A tryptophan on a β-strand is the landmark of this site on the sulfur relay protein TusB, with helices flanking the sheet around it. Our binder is an 83-residue miniprotein. Its structures and binding effects, however plausible, are all predictions rather than measurements.

The target: MSHSRVVVDMMKYLIWLSSDCRDLTEIVGALKKGGHEVGILLVQDGTYLADKGCSESKKLKEFGTKLYASKHHVEERGIGNRLTTVVELVDVGKVVDVIMEEYDKVISL

The starting binder: GEDELKRLLKRFVVFDKDDGSGFGPAINFVGEFIEFLRSLSPKDRRLFFKRILKRLAKLVDEDNDEEARKFLRFIILLYEFLN

Here is the predicted structure of the unmutated complex.
Amino acid sequence: MSHSRVVVDMMKYLIWLSSDCRDLTEIVGALKKGGHEVGILLVQDGTYLADKGCSESKKLKEFGTKLYASKHHVEERGIGNRLTTVVELVDVGKVVDVIMEEYDKVISL
Amino acid sequence: GEDELKRLLKRFVVFDKDDGSGFGPAINFVGEFIEFLRSLSPKDRRLFFKRILKRLAKLVDEDNDEEARKFLRFIILLYEFLN
Repeated sequence: MSHSRVVVDMMKYLIWLSSDCRDLTEIVGALKKGGHEVGILLVQDGTYLADKGCSESKKLKEFGTKLYASKHHVEERGIGNRLTTVVELVDVGKVVDVIMEEYDKVISL
Repeated sequence: GEDELKRLLKRFVVFDKDDGSGFGPAINFVGEFIEFLRSLSPKDRRLFFKRILKRLAKLVDEDNDEEARKFLRFIILLYEFLN
């Protein structure tokens, strides 16, 4: 029985958040402890996580992960001037690039 | 560690585009993605389909038949649920 356990598989995980103001500390922390790269894409009501009115928004900057938010959903909600951290605003073309090419796995929340 | 990560991942919908199953995690993610697409303007939905067709063409150019086949099935599923 051969073993290949010496290879540590780093993966790039994208957290796709579509629900309002969630605490992502546990999942981000576990993924980073596992040696994985983490990105966070905020869509629909998930964009409220970056709004300064969300109790969890200050943690977002502390994660040190790449952050994206759907430009359409930010504009639709009128929160563009209320974002608590630097977030790359992406159109749907970039969303396709992110989920299909830039990351290995997507976690939908 | 690794065991804690596995327990957390079981609690969430996970899409792994390279898992070899074709549409296992993609079926769960497709529902979320369809809701995302439905929340867009008709113009943005048209731009989305133009963009994914361009990506399919890229996969064909790269002679990446397996990925192109998976991606085509994904497109068909999206069309069915949007139309």

Each design modifies the baseline, the best binder so far. Substitutions are always in the binder, and the residues they touch belong to the target.

## Design 1: L5M + D16E

L5, in the binder's first helix, rests on target A30 and L31, while loop residue D16 forms a salt bridge with K105. What's the predicted verdict on L5M + D16E?

Indifferent: no real change, so the baseline stays. M5 shifts to target H36 and E16 keeps the bridge. A few contacts elsewhere fade, apparently at little cost.

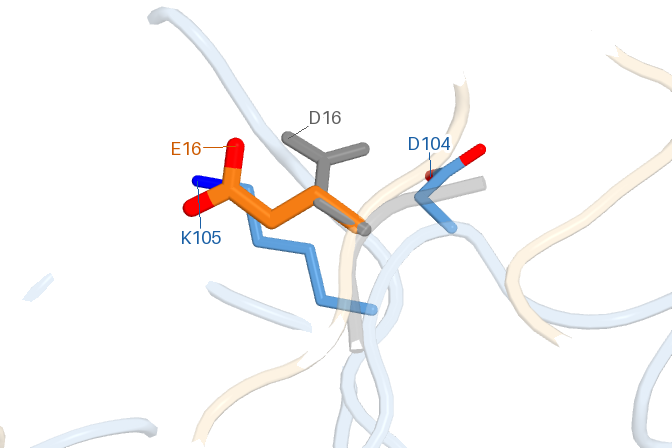
D16E near target D104 and K105, with the old side chain gray, the new one orange and target residues blue. Only one of the repeated predictions is pictured each time, with dashes for its possible hydrogen bonds; a bond that most other predictions lack is treated as absent in the text.

## Design 2: F74I

F74, in the fourth helix, leans on target M100. What does F74I do to modelled binding?

It leaves it about the same, and is not kept. The smaller I74 makes no steady target contact, which suggests that this ring's contact is dispensable.

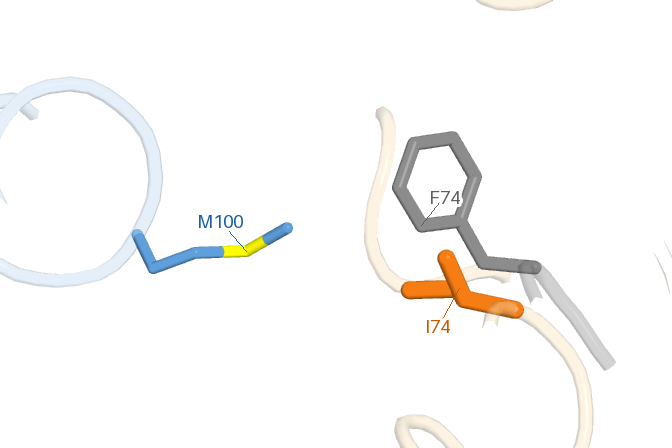
F74I beside target M100.

## Design 3: S39I + R55Q

S39, in the second helix, hydrogen-bonds to target H72 and H73. R55, in the third, lies against M100 and pairs with E101. Does S39I + R55Q make a weaker binder?

Yes, far weaker by prediction, with no reliable docked arrangement. Losing a hydroxyl or losing a positive charge could each be responsible.

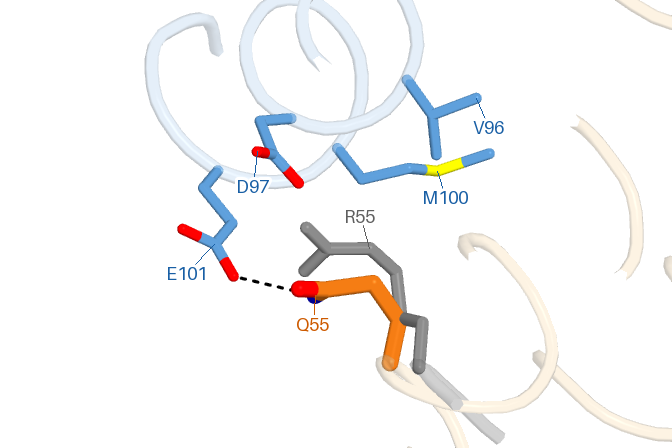
R55Q with target V96, D97, M100 and E101.

## Design 4: F12Y + F36S + R55H

Loop residue F12 covers target I27, I107 and L109. F36, in the second helix, touches W16, V43, H73, V92 and V95, and R55 pairs with E101. What's the expected effect of F12Y + F36S + R55H?

Negative, and strongly so: no trustworthy complex emerges. Serine probably leaves a greasy hollow unfilled, and histidine is a poor stand-in for arginine's charge, but the three substitutions share the result.

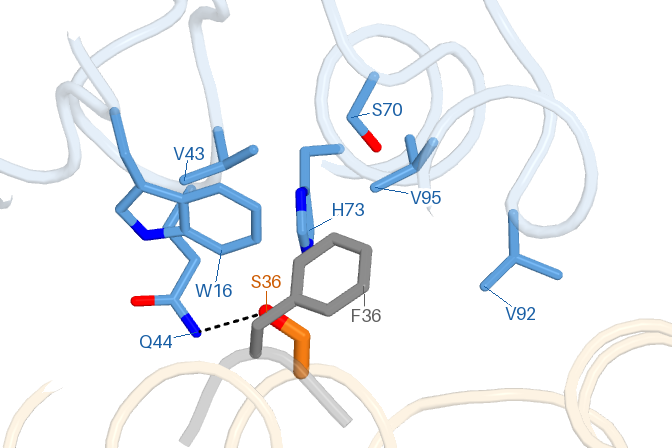
F36S among target W16, V43, Q44, S70, H73, V92 and V95.

## Design 5: F12Y + V13T

F12 sits on its hydrophobic patch, and its neighbor V13 touches target S108 and bonds to it backbone to backbone. What's the computed verdict on F12Y + V13T?

Favorable: stronger binding, and this becomes the baseline. Y12 covers the same three residues, and T13 keeps the backbone bond. Both add a hydroxyl while preserving shape, though no new contact explains the gain.

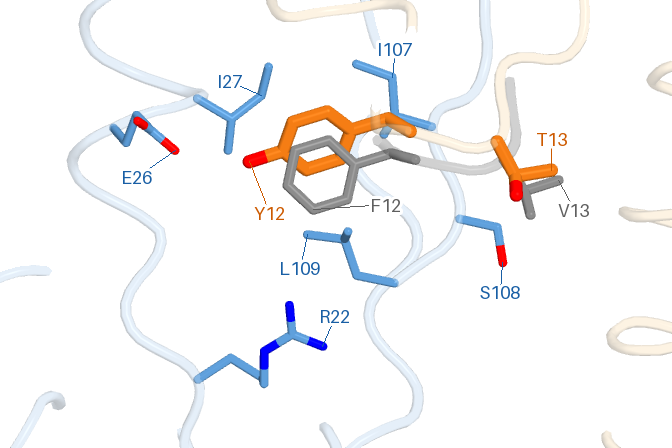
F12Y + V13T with target R22, E26, I27, I107, S108 and L109.

## Design 6: E32A + F36Y

In the second helix, E32 now hydrogen-bonds to target S108, and F36 nestles beside W16. How does E32A + F36Y affect predicted binding?

It leaves it essentially unchanged, so the baseline stands. A32 only grazes the target, while Y36 keeps all five of phenylalanine's partners. The hollow seems to accept either ring.

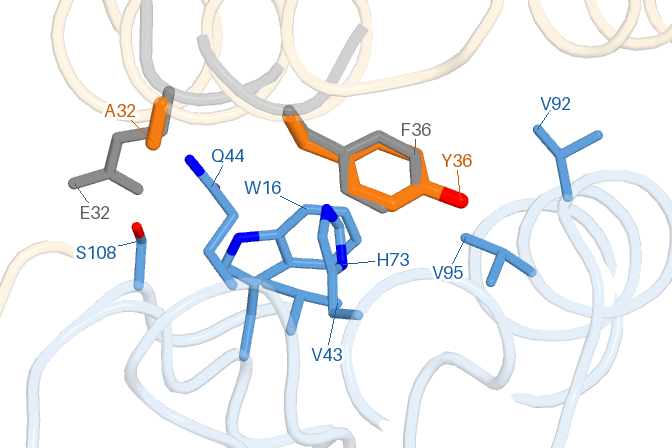
E32A + F36Y with target W16, V43, Q44, H73, V92, V95 and S108.

## Design 7: Y12E + F15Y

Y12 covers target I27, I107 and L109, and F15, in the same loop, touches V106 and bonds to its backbone. Is Y12E + F15Y expected to weaken binding?

Yes, weaker. Y15 preserves its contacts, but E12 loses hold of the target. A carboxylate on a hydrophobic patch is the likelier cause.

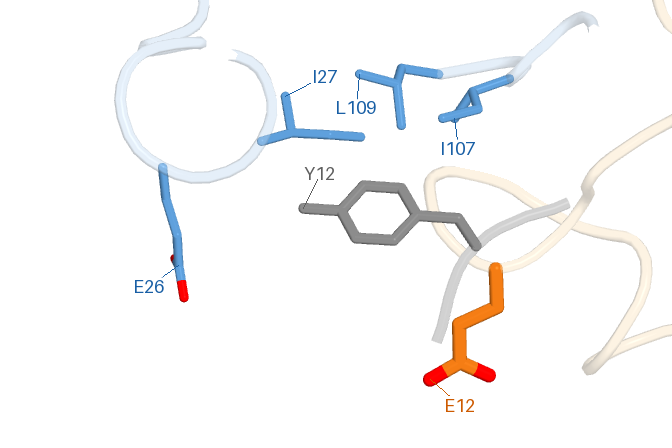
Y12E near target E26, I27, I107 and L109.

## Design 8: L9I + V14H + R51L

L9, in the first helix, touches target Y13, and loop residue V14 brushes K105 through I107. R51, in the third helix, lies on G93 and V96 and pairs with D97. What's the modelled effect of L9I + V14H + R51L?

Sharply negative, with no dependable binding position. Removing the D97 salt bridge may hurt, as may crowding the strand with histidine.

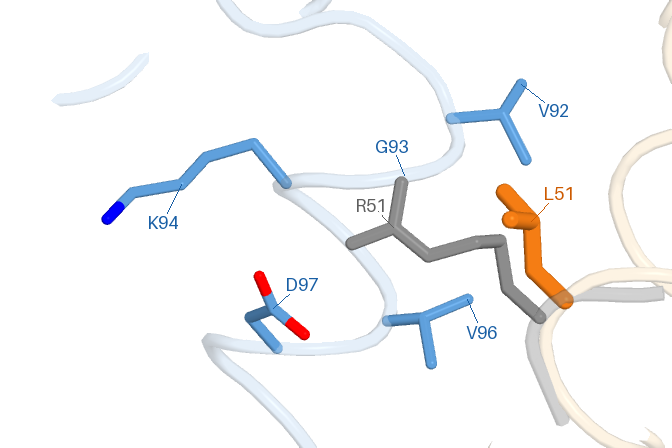
R51L with target V92, G93, K94, V96 and D97.

## Design 9: L5I + K17H

L5 rests on target A30 and L31. Loop residue K17 touches M100 and D104 and hydrogen-bonds to both backbones. What's the predicted verdict on L5I + K17H?

Unfavorable: weaker binding. I5 keeps its partners, while H17 bonds to the backbones of M100 and Y103 and lets go of D104. Lysine may better suit this acidic neighborhood.

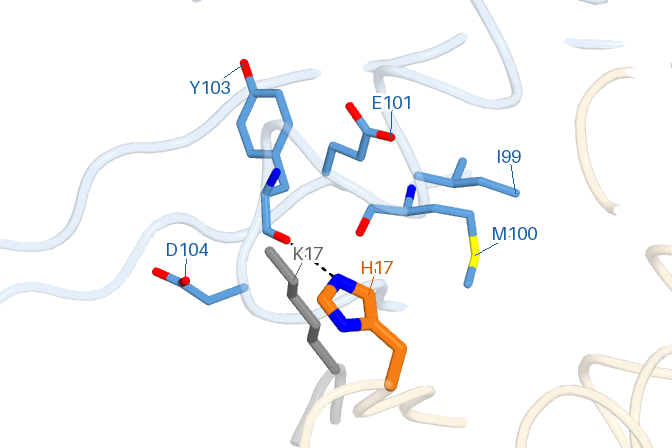
K17H near target I99, M100, E101, Y103 and D104.

## Design 10: N28R

N28 sits in a binder loop with no lasting target contact. What does N28R do to computed binding?

It impairs it. R28 makes no steady contact either, but binder K17 loses its hold on target D104. The effect is presumably indirect, perhaps through the loop's shape.

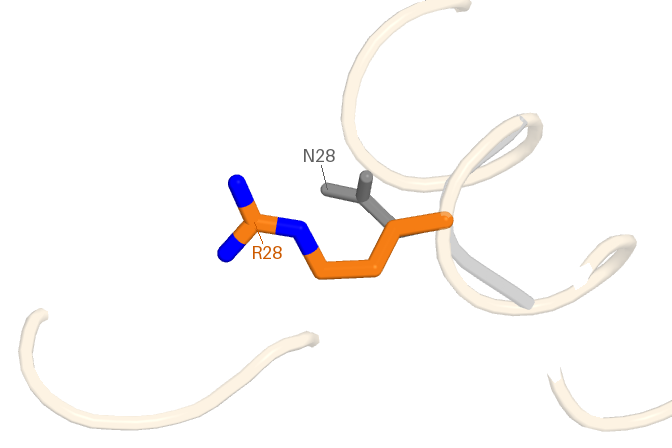
N28R, with no target residue close enough to draw.

## Design 11: Y12M + R55M

Y12 covers its hydrophobic patch, and R55 forms a salt bridge with target E101. Does Y12M + R55M make a weaker binder?

Yes, weaker in the prediction. M12 touches the same three residues, and M55 spreads over V96, D97, M100 and E101. The bridge is gone, however, as is the one from binder R11 to target E26. Broad packing may not replace a ring and a charge.

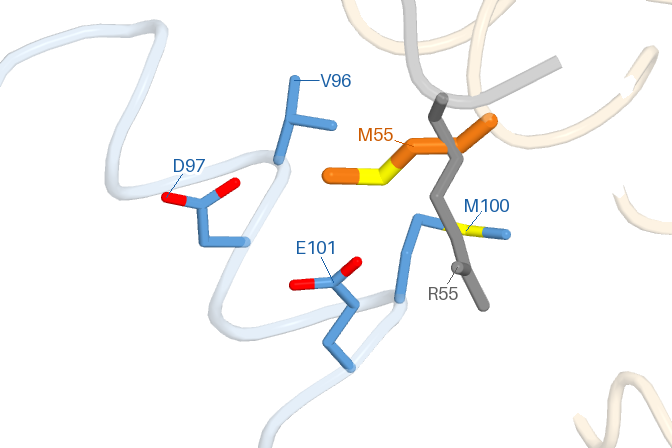
R55M with target V96, D97, M100 and E101.

## Design 12: D16E + E35N + F71N

D16 pairs with target K105, E35 in the second helix skims Q44, and F71 in the fourth touches M100. What's the expected effect of D16E + E35N + F71N?

Negative. E16 keeps its bridge and N35 still skims Q44, but N71 leaves M100. Since D16E was tolerated in design 1, suspicion leans toward F71N, which might also loosen the binder's core.

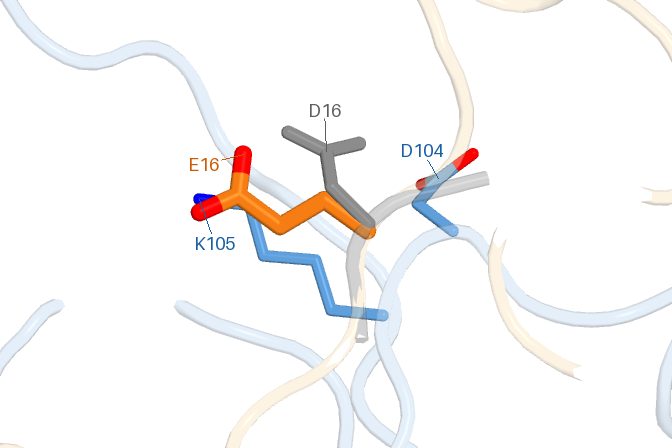
D16E beside target D104 and K105.

## Design 13: F29M + F36L + I52L

Loop residue F29 touches target W16 and V106, F36 fills the hollow by W16, and I52 in the third helix brushes V96 and M100. What's the modelled verdict on F29M + F36L + I52L?

Favorable: stronger binding, and all three carry forward. M29 adds I99, L36 keeps only W16 and V43, and L52 remains at the margin. Binder E32 also settles onto W16. Slimmer hydrophobic side chains may fit better around the tryptophan, though none can be credited alone.

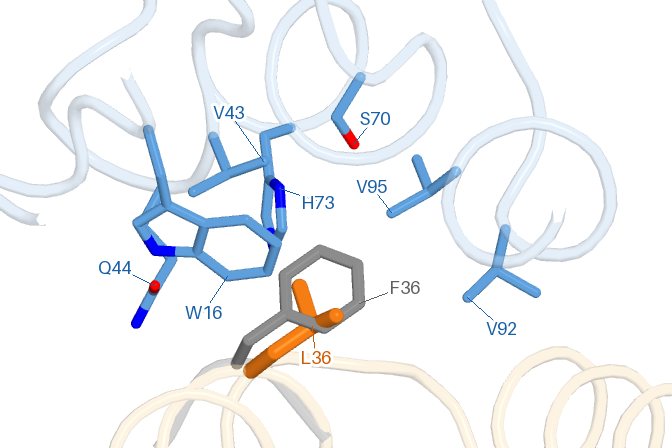
F36L among target W16, V43, Q44, S70, H73, V92 and V95.

## Design 14: P25A + S39T + L47V

Loop residue P25 has no steady target contact. S39 touches Q44 and hydrogen-bonds to H72 and H73, and L47, in the third helix, meets V92. What does P25A + S39T + L47V do to predicted binding?

It impairs it severely. A25 stays out of contact, T39 keeps both hydrogen bonds and V47 still reaches V92, although binder L36 slips off target W16. These modest shifts don't explain so large a drop.

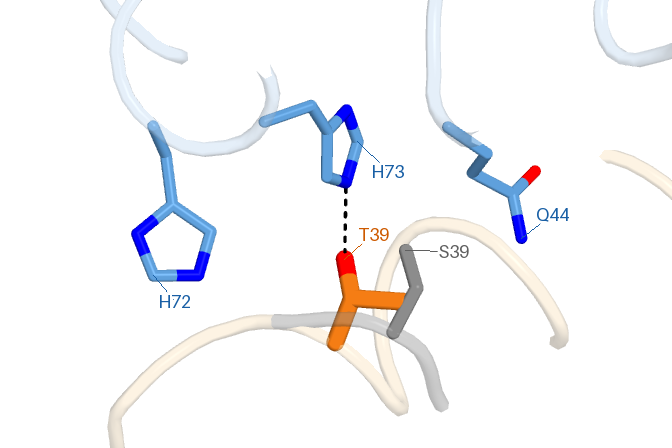
S39T with target Q44, H72 and H73.

## Design 15: R55K

R55 lies against target M100 and pairs with E101. Is R55K expected to weaken binding?

No, it strengthens it, and becomes the baseline. K55 bridges both D97 and E101 while packing against V96 and M100. Lysine apparently places its charge where two carboxylates can share it.

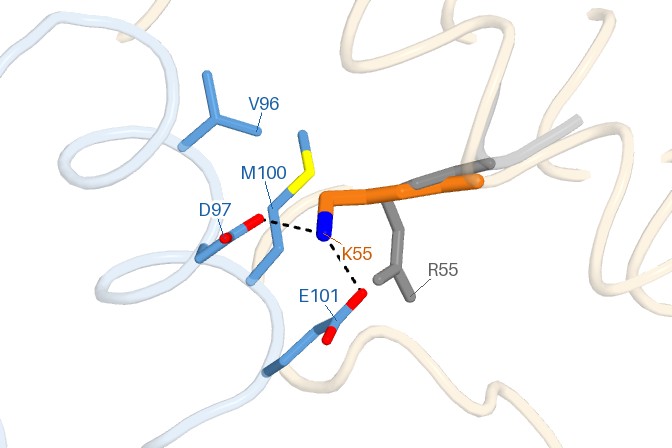
R55K with target V96, D97, M100 and E101.

## Design 16: R11N + Y12K + A26S

R11, in the first helix, pairs with target E26. Y12 covers its patch, and loop residue A26 touches M100. What's the computed effect of R11N + Y12K + A26S?

Heavily negative. N11 and S26 lose steady contact, while K12 keeps only L109 and lands near target R22. Charge repulsion and lost hydrophobic cover probably both contribute.

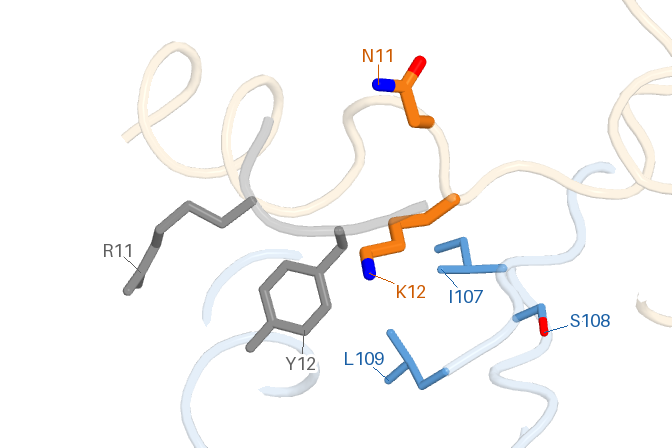
Y12K + R11N near target I107, S108 and L109, with the old binder laid onto the new pose.

## What the target asks for

The best binder is design 15, carrying F12Y + V13T + F29M + F36L + I52L + R55K. It is predicted to bind far better than the start, with a confidently modelled interface.

Its sequence: GEDELKRLLKRYTVFDKDDGSGFGPAINMVGEFIELLRSLSPKDRRLFFKRLLKKLAKLVDEDNDEEARKFLRFIILLYEFLN

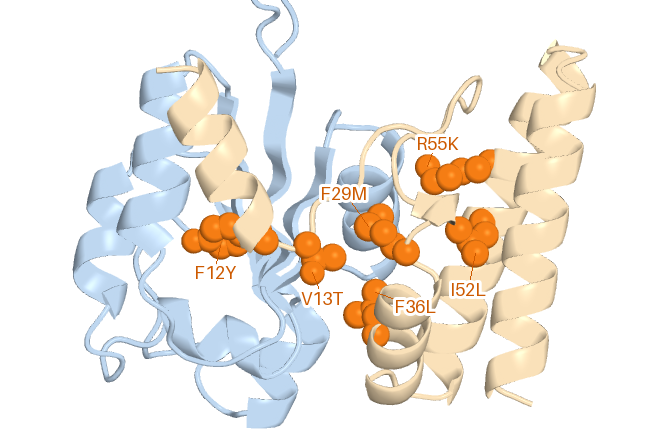
The final complex, with the target pale blue, the binder pale orange and side chains changed from the start as orange spheres.

The predictions favor a binder whose residues 13 to 17 pair with the backbone of target S108, V106 and D104, with hydrophobic packing on either side. Binder position 12 does best with an aromatic ring over target I27, I107 and L109. Around target W16, binder positions 29, 33 and 36 suit hydrophobic side chains, here methionine, phenylalanine and leucine.

They also favor matched charges. Lysine at binder 55, facing target D97 and E101, is the only gain traced to a single substitution. The best design retains binder R11, K17 and R51 opposite target E26, D104 and D97, and binder D16 opposite K105.

The changes to avoid are a charge at binder 12, a small polar residue at 36, a branched residue in place of S39 and loss of the charge at 55, though each was tried only alongside other substitutions. Even loop positions off the interface deserve care, since N28R alone lowers predicted binding.